# Nanobody recognition of a lysine-ringed tryptophan on a gonococcal PepSY domain

The target is a PepSY domain-containing protein from Neisseria gonorrhoeae, and the binder is a nanobody of 126 residues. The site poses a mixed chemical problem. A single tryptophan on a helix offers a broad greasy surface, but lysines crowd around it, so a binder must bury hydrophobic side chains without stranding the nearby positive charges. Beside the helix, a glycine-rich turn offers little side chain to hold, and a strand presents backbone groups that can pair with a binder loop.

Nothing here was tested at the bench: the structures are computed, and every effect on binding is a model's forecast.

Target sequence: KTIKKQKKTPRPTPKKAAWARVGGKITDIDLEHDDGRPHYDVEIVKNGQEYKVVVDARTGRVISSRRDD

Starting nanobody sequence: EVQLVESGGGLVQAGDSLRLSCTASGRLSSTYFIAWFRQAPGKEREFVSVILWSEGTTDYADSVRGRFSISADSAKNTVYLQMNSLKPEDTAVYYCAVANIDNLNDPSDPNAYDHWGQGTQVTVSS

This is the structural model for those sequences.
């Protein structure tokens, strides 16, 4: 996996949005461009469960969150 | 520069409750975590609880979940830790600490926190 550094963009702040939705420990952040709509995929572990939180890269809003197992 | 002062510690009996306060001097950013850690003699600092200042979202160590509650009063620039059903194993010095979420991934890691209070002693006798 190439180090696609989560860009330290001051706006939006995907870590804050994802943590506010789920909490826990952030284990990965990737910027994705699927379907021409850029978004951050934020992976979180909380209470032994894995979550994926998708944050819109332009607005900073959480698009979705789901448990990954 | 943020300075943190804890208060509310003391000597109590098992089963009692205590409320700790952590008052900040200076500005708390919307992206700050404020956390409680504790350290018993001969042990490393252990995560207790955390709150995201602007959002009020919280998390807890498994050992205190259901017994402890963290909250914030933005008007007083203060975070509280309500500790119910205290046990002798809760005996420790309790510290509050702050960090910016942009600089950490794991709010339970004490090494990620930039500023610490001096601590307040909680002693729970059986």
């Amino acid at each position: 996996k190439t180090i696609k550094k989560q860009k330290k963009t001051p706006r939006p702040t995907p870590k804050k949005a994802a943590w506010a939705r789920v909490g826990g420990k952030i284990t990965d952040i990737d910027l994705e461009h699927d379907d021409g709509r850029p978004h951050y995929d934020v992976e979180i572990v909380k209470n032994g469960q894995e979550y994926k939180v998708v944050v819109d890269a332009r607005t900073g809003r959480v698009i979705s969150s789901r448990r990954d197992d | 520069e943020v300075q943190l002062v804890e208060s509310g510690g003391g000597l109590v009996q098992a089963g009692d409750s205590l409320r700790l306060s952590c008052t900040a001097s200076g500005r708390l950013s919307s992206t700050y975590f404020i956390a409680w850690f504790r350290q018993a003699p001969g042990k490393e600092r252990e995560f207790v609880s955390v709150i995201l200042w602007s959002e009020g979202t919280t998390d807890y160590a498994d050992s205190v979940r259901g017994r402890f509650s963290i909250s914030a009063d933005s008007a007083k620039n203060t975070v509280y830790l309500q500790m119910n059903s205290l046990k002798p194993e809760d005996t420790a010095v309790y510290y509050c600490a702050v960090a910016n979420i942009d600089n950490l991934n794991d709010p339970s890691d004490p090494n990620a926190y930039d500023h610490w209070g001096q601590g307040t002693q909680v002693t729970v006798s059986s």

Residues are numbered straight along each chain as shown, not by an antibody scheme. On the target, Trp19 and Ala20 formed the greasy center, with Lys15 and Lys16 on the same helix, Gly23 and Gly24 in the turn, and Lys25 and Ile26 on the strand. The starting nanobody covered Trp19 with all three of its variable loops. It served as the first baseline; each later design was compared with the best one so far.

## The tryptophan face and its lysine border

The first design combined aspartate 59 to isoleucine, in the second loop, with proline 107 to leucine, in the third. Both original binder residues rested against the target's Trp19. The predicted effect was strongly negative, and the baseline stayed as it was. The model did not settle on a reliable placement, so no new contacts can be read. Both newcomers were greasy, which suggests that hydrophobic character alone was not enough beside Trp19, but the pair cannot be separated.

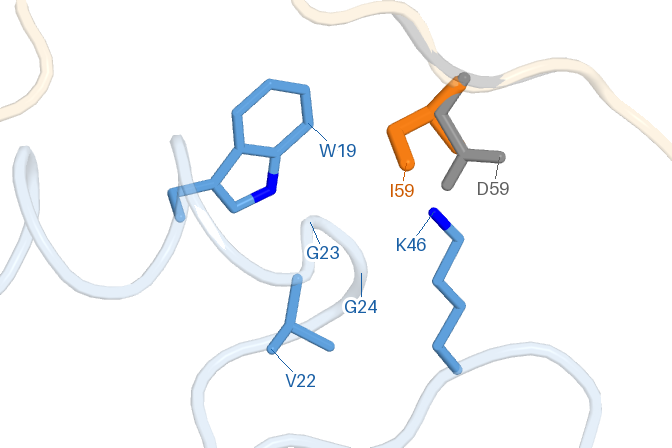
Aspartate 59 to isoleucine, with the old side chain in gray, the new one in orange and target residues including Trp19, Gly23, Gly24 and Lys46 in blue, the variant laid onto the earlier design's pose. These views use one predicted model apiece and draw its polar contacts as dashes; the discussion ignores those that don't recur across predictions.

Next came isoleucine 101 to lysine, in the third loop. The isoleucine had lain across the target's Lys15, Lys16 and Trp19. For this replacement the predicted effect was negative, and the baseline was kept. The modelled complex was too uncertain to show where the new side chain went. A likely reason is charge: the replacement set a positive group among the target's lysines and gave up a greasy contact with Trp19.

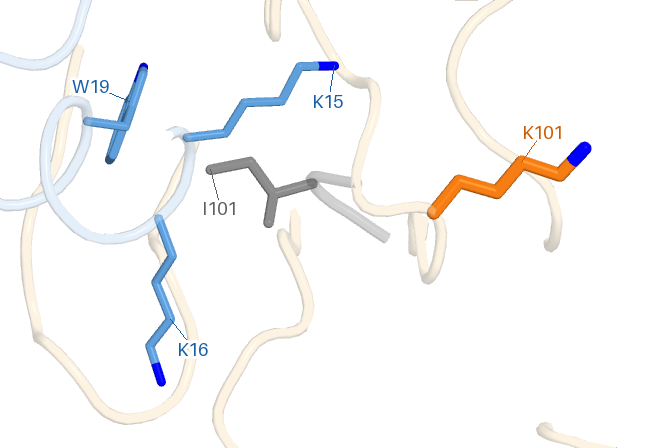
Isoleucine 101 to lysine beside the target's Lys15, Lys16 and Trp19, with the variant laid onto the earlier design's pose.

Another design paired serine 30 to leucine, in the first loop, with aspartate 102 to tyrosine, in the third. Ser30 had hydrogen-bonded to the target's Lys16, while Asp102 only grazed Thr13 and Lys15. The outcome was a negative predicted effect, and the design was set aside. Again the model gave no dependable contacts. Leucine's side chain cannot hydrogen-bond, so losing the link to Lys16 may have contributed, though this design alone could not divide the blame.

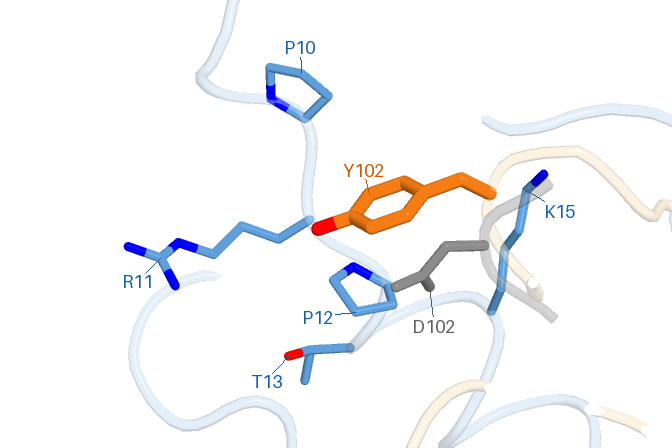
Aspartate 102 to tyrosine near the target's Pro10, Arg11, Pro12, Thr13 and Lys15.

Two greasy contacts were then altered together: leucine 52 to valine, in the second loop, and isoleucine 101 to glutamine. Leu52 had covered the target's Trp19 and Ala20, and Ile101 had touched Lys15, Lys16 and Trp19. The predicted effect was negative by a wide margin, leaving the baseline unchanged. No trustworthy arrangement emerged for the new side chains. One replacement was smaller and the other polar, so a weaker hydrophobic cover over Trp19 is a reasonable inference for the pair.

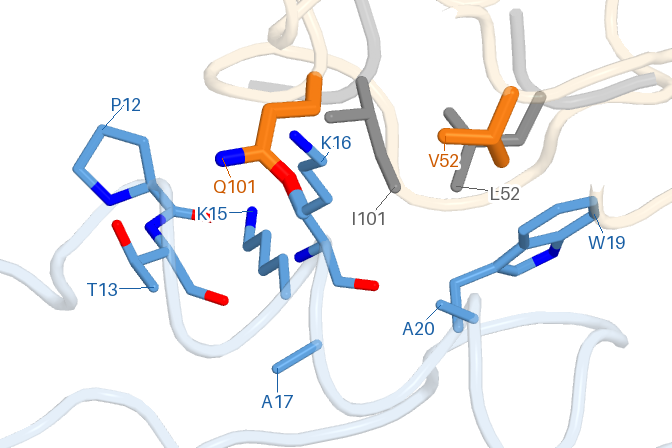
Leucine 52 to valine and isoleucine 101 to glutamine, drawn with target residues including Lys15, Lys16, Trp19 and Ala20.

## The first and third loops around the helix

The following design joined phenylalanine 33 to leucine, in the first loop, with leucine 104 to valine, in the third. Phe33 had lain against the target's Trp19, and the backbone of Leu104 had hydrogen-bonded to Lys15. Here the predicted effect was positive, and large, so this design became the new baseline.

Leu33 kept the contact with Trp19, while Val104 only skimmed Lys15 and Ile26. Elsewhere on the binder, the backbones of Thr58 and Asp102 gained hydrogen bonds to the target's Lys46 and Lys15, and Pro107 reached Gly24; Ser54 lost its hydrogen bond to Lys16. Both new side chains were smaller but still greasy, which may have let the loops sit closer. The two were never tested apart, so the gain belongs to the pair.

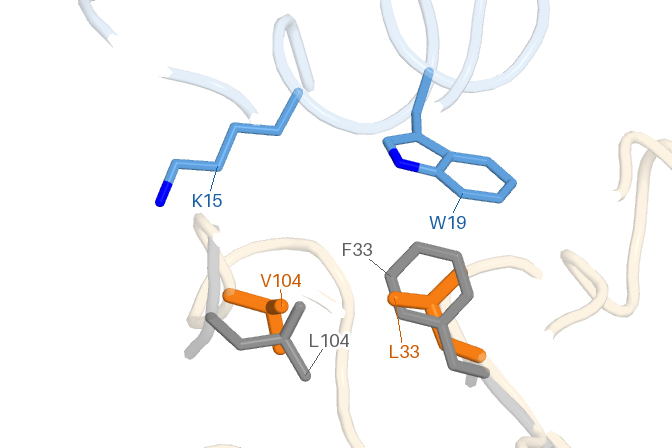
Phenylalanine 33 to leucine and leucine 104 to valine, with the target's Lys15 and Trp19.

Asparagine 103 to arginine was tried next, in the third loop. The asparagine had made only a glancing contact with the target's Lys15. The predicted effect was neutral, and the baseline was retained. Arg103 made an equally slight contact with Lys15. The position seems to lie at the margin of the interface, where even a large change of side chain counted for little.

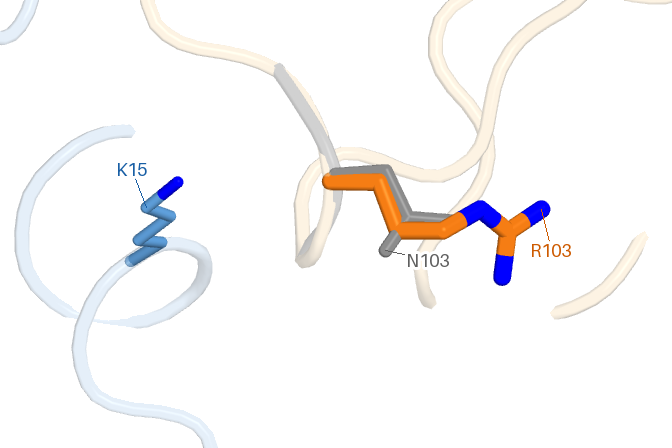
Asparagine 103 to arginine near the target's Lys15.

## The second loop beside the glycine turn

Position 59 was changed on its own in the next design, from aspartate 59 to tyrosine. The aspartate had touched the target's Trp19. The predicted effect was strongly positive, and the design was carried forward as the baseline.

Tyr59 kept Trp19 and extended to the target's Gly23, Gly24 and Lys46. Nearby, the binder's Arg65 added a contact with Asn47, while Pro107 moved its contact from Trp19 to Lys25. The probable reason is size and aromaticity: a broad ring can cover more of the tryptophan and the side-chain-poor turn than a short, charged aspartate can.

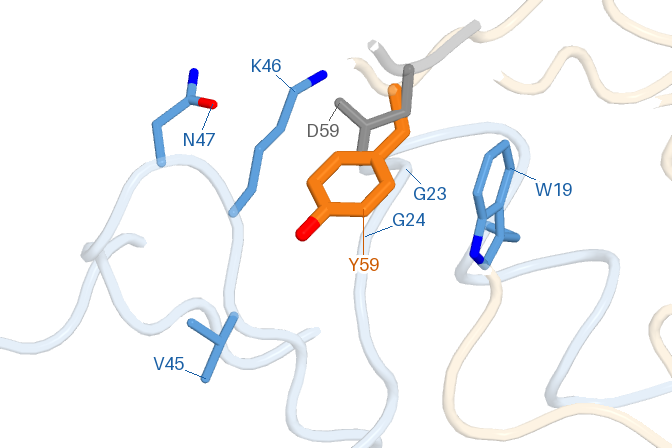
Aspartate 59 to tyrosine, with the target's Trp19, Gly23, Gly24, Val45, Lys46 and Asn47.

Valine 50 to arginine followed, also in the second loop. Val50 had been part of the greasy patch against the target's Trp19. This time the predicted effect was negative, and severely so; the baseline did not change.

Arg50 merely brushed Trp19, Gly23 and Gly24. The binder's Val104 and Pro107 took up contacts with Trp19, and the backbone of Ile101 gained a hydrogen bond to Lys15. Against that, Ser30 lost its hydrogen bond to Lys16, Leu33 left Trp19 and Leu52 left Ala20. A long, charged side chain was probably a poor substitute for a compact greasy one at this spot.

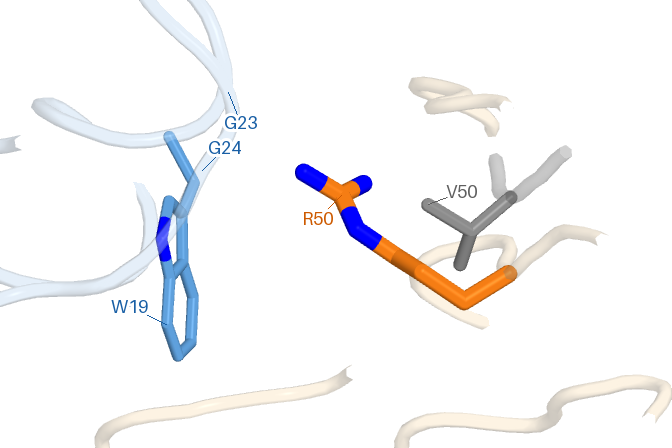
Valine 50 to arginine beside the target's Trp19, Gly23 and Gly24.

## The third loop along the helix and strand

Aspartate 102 to tyrosine was then made alone. In this baseline, Asp102 touched and hydrogen-bonded to the target's Thr13, and its backbone hydrogen-bonded to Lys15. The replacement's predicted effect was neutral, so the baseline stood.

Tyr102 lay against Thr13 and Lys16, and the backbone bond to Lys15 survived. The ring's added contact may have offset the lost side-chain hydrogen bond. This result also makes serine 30 to leucine the likelier culprit in the earlier pair, though the two baselines differed.

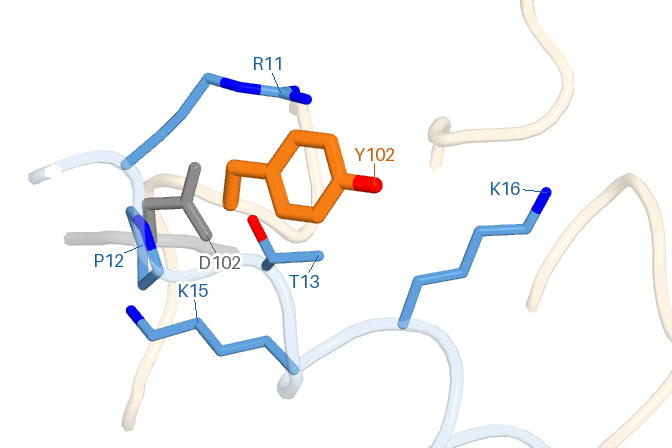
Aspartate 102 to tyrosine, with the target's Arg11, Pro12, Thr13, Lys15 and Lys16.

The next design trimmed two greasy residues, leucine 33 to alanine and isoleucine 101 to valine. Leu33 had rested on the target's Trp19, and Ile101 on Lys15, Lys16 and Trp19. The predicted effect was negative, with a large drop, and the design was not kept.

Ala33 hardly reached Trp19, while Val101 held Lys16 and Trp19 but not Lys15. The binder's Glu55 formed a salt bridge with Lys16, and Ser54 hydrogen-bonded to it. Those gains came with the loss of Ser30's hydrogen bond to Lys16, Thr57's contact with Trp19 and the bond from Thr58's backbone to Lys46. Lost hydrophobic bulk over the tryptophan is the likely common cause, but the shares remain unknown.

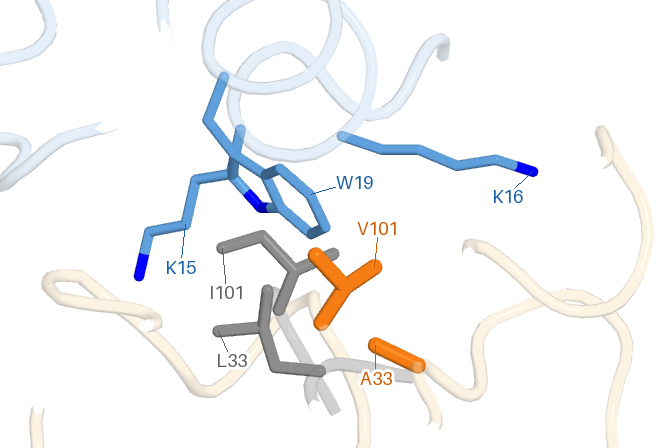
Leucine 33 to alanine and isoleucine 101 to valine, with the target's Lys15, Lys16 and Trp19.

Asparagine 105 to isoleucine came next. This third-loop residue did several jobs: its side chain hydrogen-bonded to the target's Lys15, it lay against Ile26, and its backbone paired with the backbone of Ile26. The predicted effect was strongly negative, and the baseline was unchanged.

Only the backbone pairing with Ile26 remained. Isoleucine's side chain cannot hydrogen-bond, so the lost link to Lys15 probably mattered, and strand pairing alone did not make up for it.

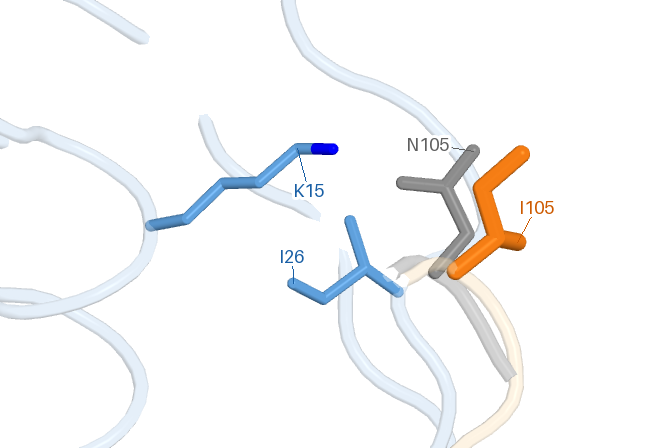
Asparagine 105 to isoleucine, with the target's Lys15 and Ile26.

A related design joined threonine 57 to glutamine, in the second loop, with asparagine 105 to glutamine. Thr57 had touched the target's Trp19 and Ala20, and its side chain had hydrogen-bonded to the backbone of Ala20. Asn105 had the roles just described. The pair gave a negative predicted effect, and the earlier baseline remained in place.

Gln57 kept those contacts and added a hydrogen bond to the backbone of Arg21. Gln105 kept only its backbone pairing with Ile26, and Thr58's backbone bond to Lys46 disappeared. The losses at position 105 are the likelier cause: glutamine is polar too, but its longer side chain did not restore the link to Lys15.

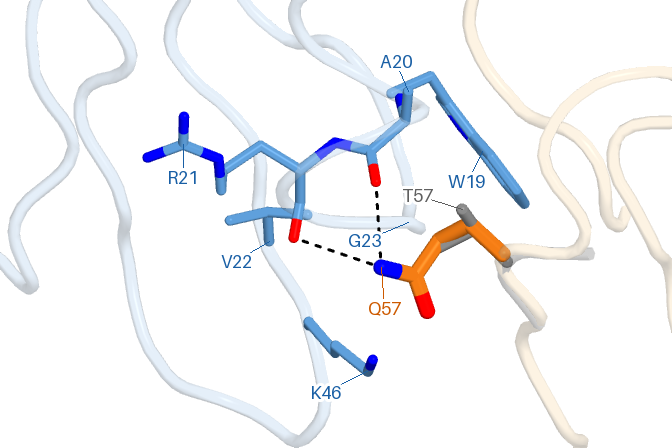
Threonine 57 to glutamine, with target residues including Trp19, Ala20, Arg21 and Lys46.

## The rim of the second loop and the helix lysines

Serine 54 to glycine removed a side chain that had only brushed the target's Lys16. The predicted effect was neutral, and the baseline carried on unaltered. Gly54 made no lasting contact with the target. Since so little had been touching there, little was probably at stake.

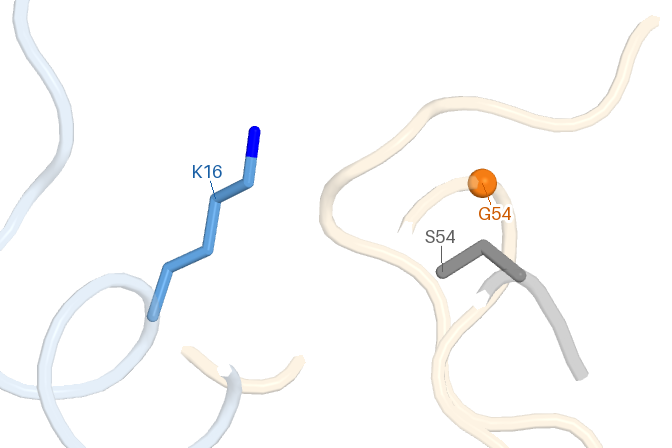
Serine 54 to glycine near the target's Lys16.

Glutamate 55 to valine and asparagine 105 to valine were then combined. Glu55 had lain against the target's Ala20, and Asn105 had bridged Lys15 and Ile26. The predicted effect was strongly negative, so the design was dropped.

Val55 stayed on Ala20, but Val105 retained only the backbone pairing with Ile26. Thr57's side chain gained a hydrogen bond to the backbone of Trp19, while Tyr59 lost Lys46. The missing side-chain bond at position 105 offers a plausible explanation, although losing the negative charge of Glu55 may also have counted.

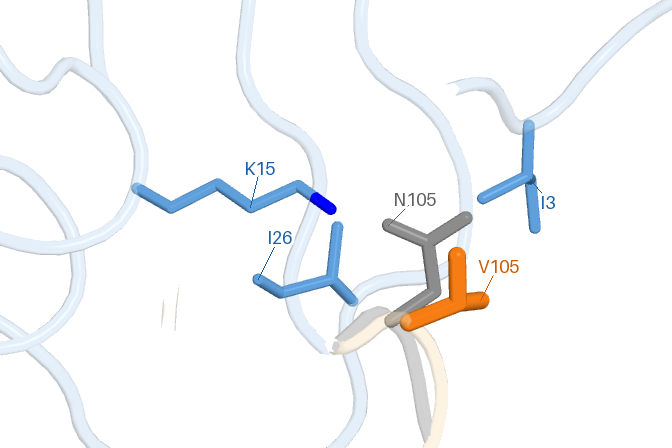
Asparagine 105 to valine, with the target's Ile3, Lys15 and Ile26 and the old binder laid onto the new pose.

Position 54 was revisited with serine 54 to isoleucine, starting from the same slight contact with the target's Lys16. The predicted effect was neutral, and nothing was carried forward. Ile54 found no stable partner on the target. A larger greasy side chain seems to bring no benefit where it has no surface to cover.

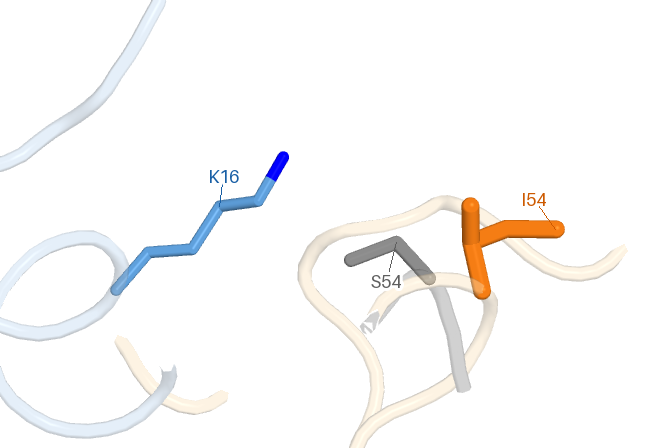
Serine 54 to isoleucine near the target's Lys16.

Another design made threonine 31 to aspartate, in the first loop, and serine 108 to aspartate, in the third. Thr31 had skimmed the target's Lys16, and Ser108 had no lasting contact. Together their predicted effect was neutral, and the baseline held.

Asp31 formed a salt bridge with Lys16, and Ser30's backbone gained a hydrogen bond to the same lysine. Ile101, however, lost its contact with Lys15, and Asp108 touched nothing lasting. The new charge pair may have been offset by that loss, or worth little on an exposed lysine.

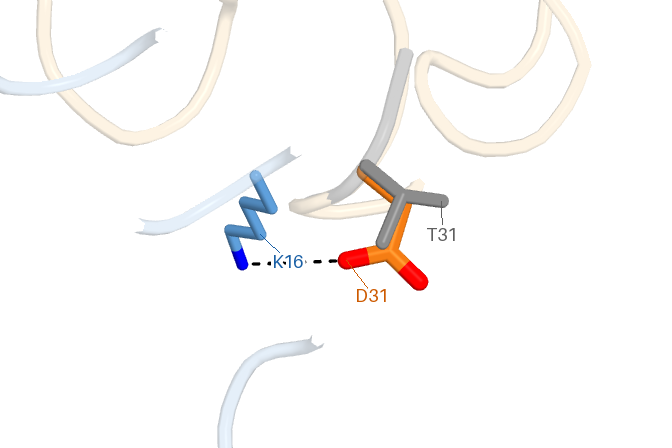
Threonine 31 to aspartate beside the target's Lys16.

## The greasy center and the acidic partners

Leucine 52 to tryptophan enlarged a second-loop side chain that had covered the target's Trp19 and Ala20. The predicted effect was negative by a large margin, and the baseline was kept. The model could not place this complex dependably, so the contacts do not show what failed. Tryptophan is much bulkier than leucine, and crowding is the simplest inference.

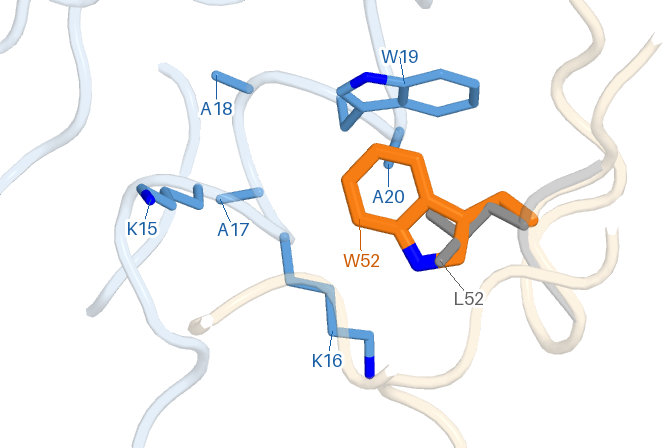
Leucine 52 to tryptophan, with target residues including Lys16, Trp19 and Ala20, the variant laid onto the earlier design's pose.

Leucine 52 to phenylalanine tested a smaller aromatic ring over the same target residues, Trp19 and Ala20. Again the predicted effect was strongly negative, with no change of baseline.

The binder settled in a different position. Phe52 touched Lys16 and Trp19 but no longer Ala20. Glu55 gained a contact and a salt bridge with Lys16, and Tyr59's side chain hydrogen-bonded to the backbone of Gly24. In exchange, Ser30 lost its bond to Lys16, and both Leu33 and Val50 left Trp19. The ring was probably still too large to fit without disturbing its greasy neighbors.

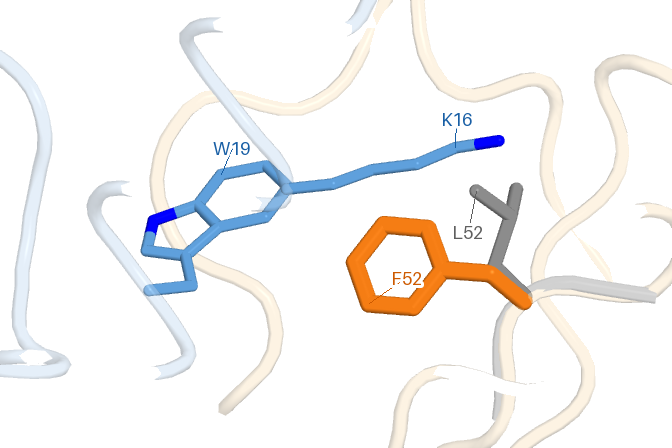
Leucine 52 to phenylalanine, with the target's Lys16 and Trp19 and the old binder laid onto the new pose.

The last design combined glutamate 55 to lysine with aspartate 106 to leucine, in the third loop. Glu55 had rested on the target's Ala20, while Asp106 had touched and formed a salt bridge with Lys25. The predicted effect was strongly negative, and the baseline was final. No reliable contacts emerged. Both replacements removed negative charge from a binder facing many lysines, a likely shared weakness, but their separate costs are unknown.

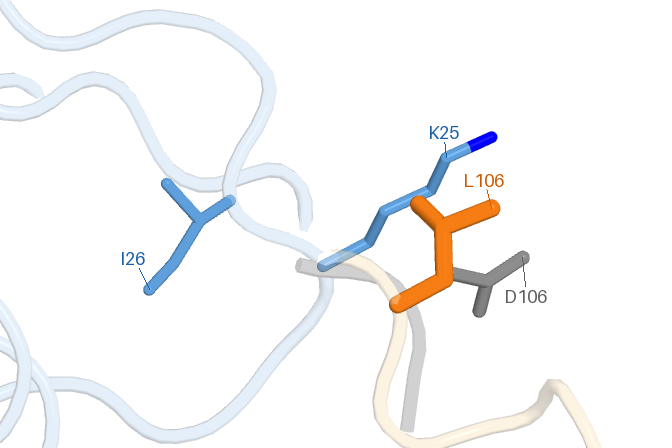
Aspartate 106 to leucine, with the target's Lys25 and Ile26 and the variant laid onto the earlier design's pose.

## The design that remained

The best design overall carried leucine 33, valine 104 and tyrosine 59 in place of the starting phenylalanine, leucine and aspartate. Its predicted improvement over the starting nanobody was large, and its modelled interface was well defined. Whether it binds in reality is unknown.

Final nanobody sequence: EVQLVESGGGLVQAGDSLRLSCTASGRLSSTYLIAWFRQAPGKEREFVSVILWSEGTTYYADSVRGRFSISADSAKNTVYLQMNSLKPEDTAVYYCAVANIDNVNDPSDPNAYDHWGQGTQVTVSS

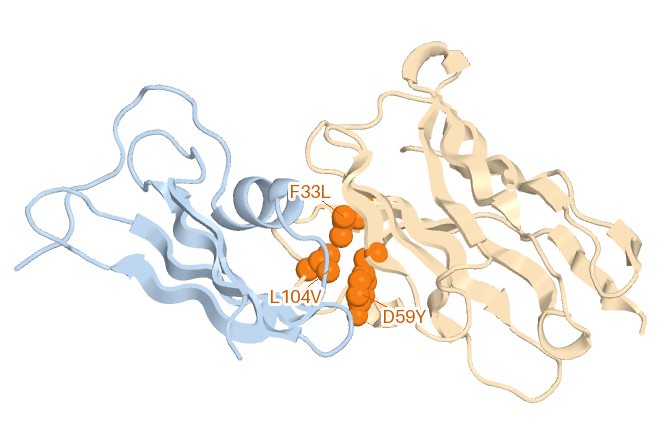
The whole final complex, with the target in pale blue, the binder in pale orange and the side chains that differ from the start as orange spheres.

## What this target wants from a binder

The predictions favor a compact greasy patch over the target's Trp19 and Ala20. Leucine at binder position 52 appears central: phenylalanine and tryptophan each did badly alone, and valine did badly in a pair. Valine 50 should stay small and uncharged, judging from arginine's failure. Isoleucine suits position 101, where lysine was unfavorable alone and glutamine and valine appeared only in losing pairs. Leucine 33 belongs to the same patch, though its benefit was never separated from that of valine 104.

Beside the glycine turn, the predictions favor a broad aromatic side chain at position 59. Tyrosine there gave a large predicted gain by itself. Aromatic bulk is not a general remedy, however, as position 52 shows.

Along the strand, asparagine 105 looks hard to replace. Isoleucine failed alone, and glutamine and valine failed in pairs; all three kept the backbone pairing with Ile26 but lost the side-chain bond to Lys15. Acidic residues at 55 and 106 suit the lysine-rich surroundings and are best kept, although neither was tested alone. Serine 30 is also worth keeping for its bond to Lys16, with the same caution.

Positions 54 and 103 tolerated change, as did 102 in the later baseline, so they offer freedom but little expected gain. What to avoid is added positive charge near the tryptophan, and trading greasy contact for a salt bridge to Lys16. Such bridges appeared in two strongly unfavorable designs and one neutral one, and never with a predicted improvement.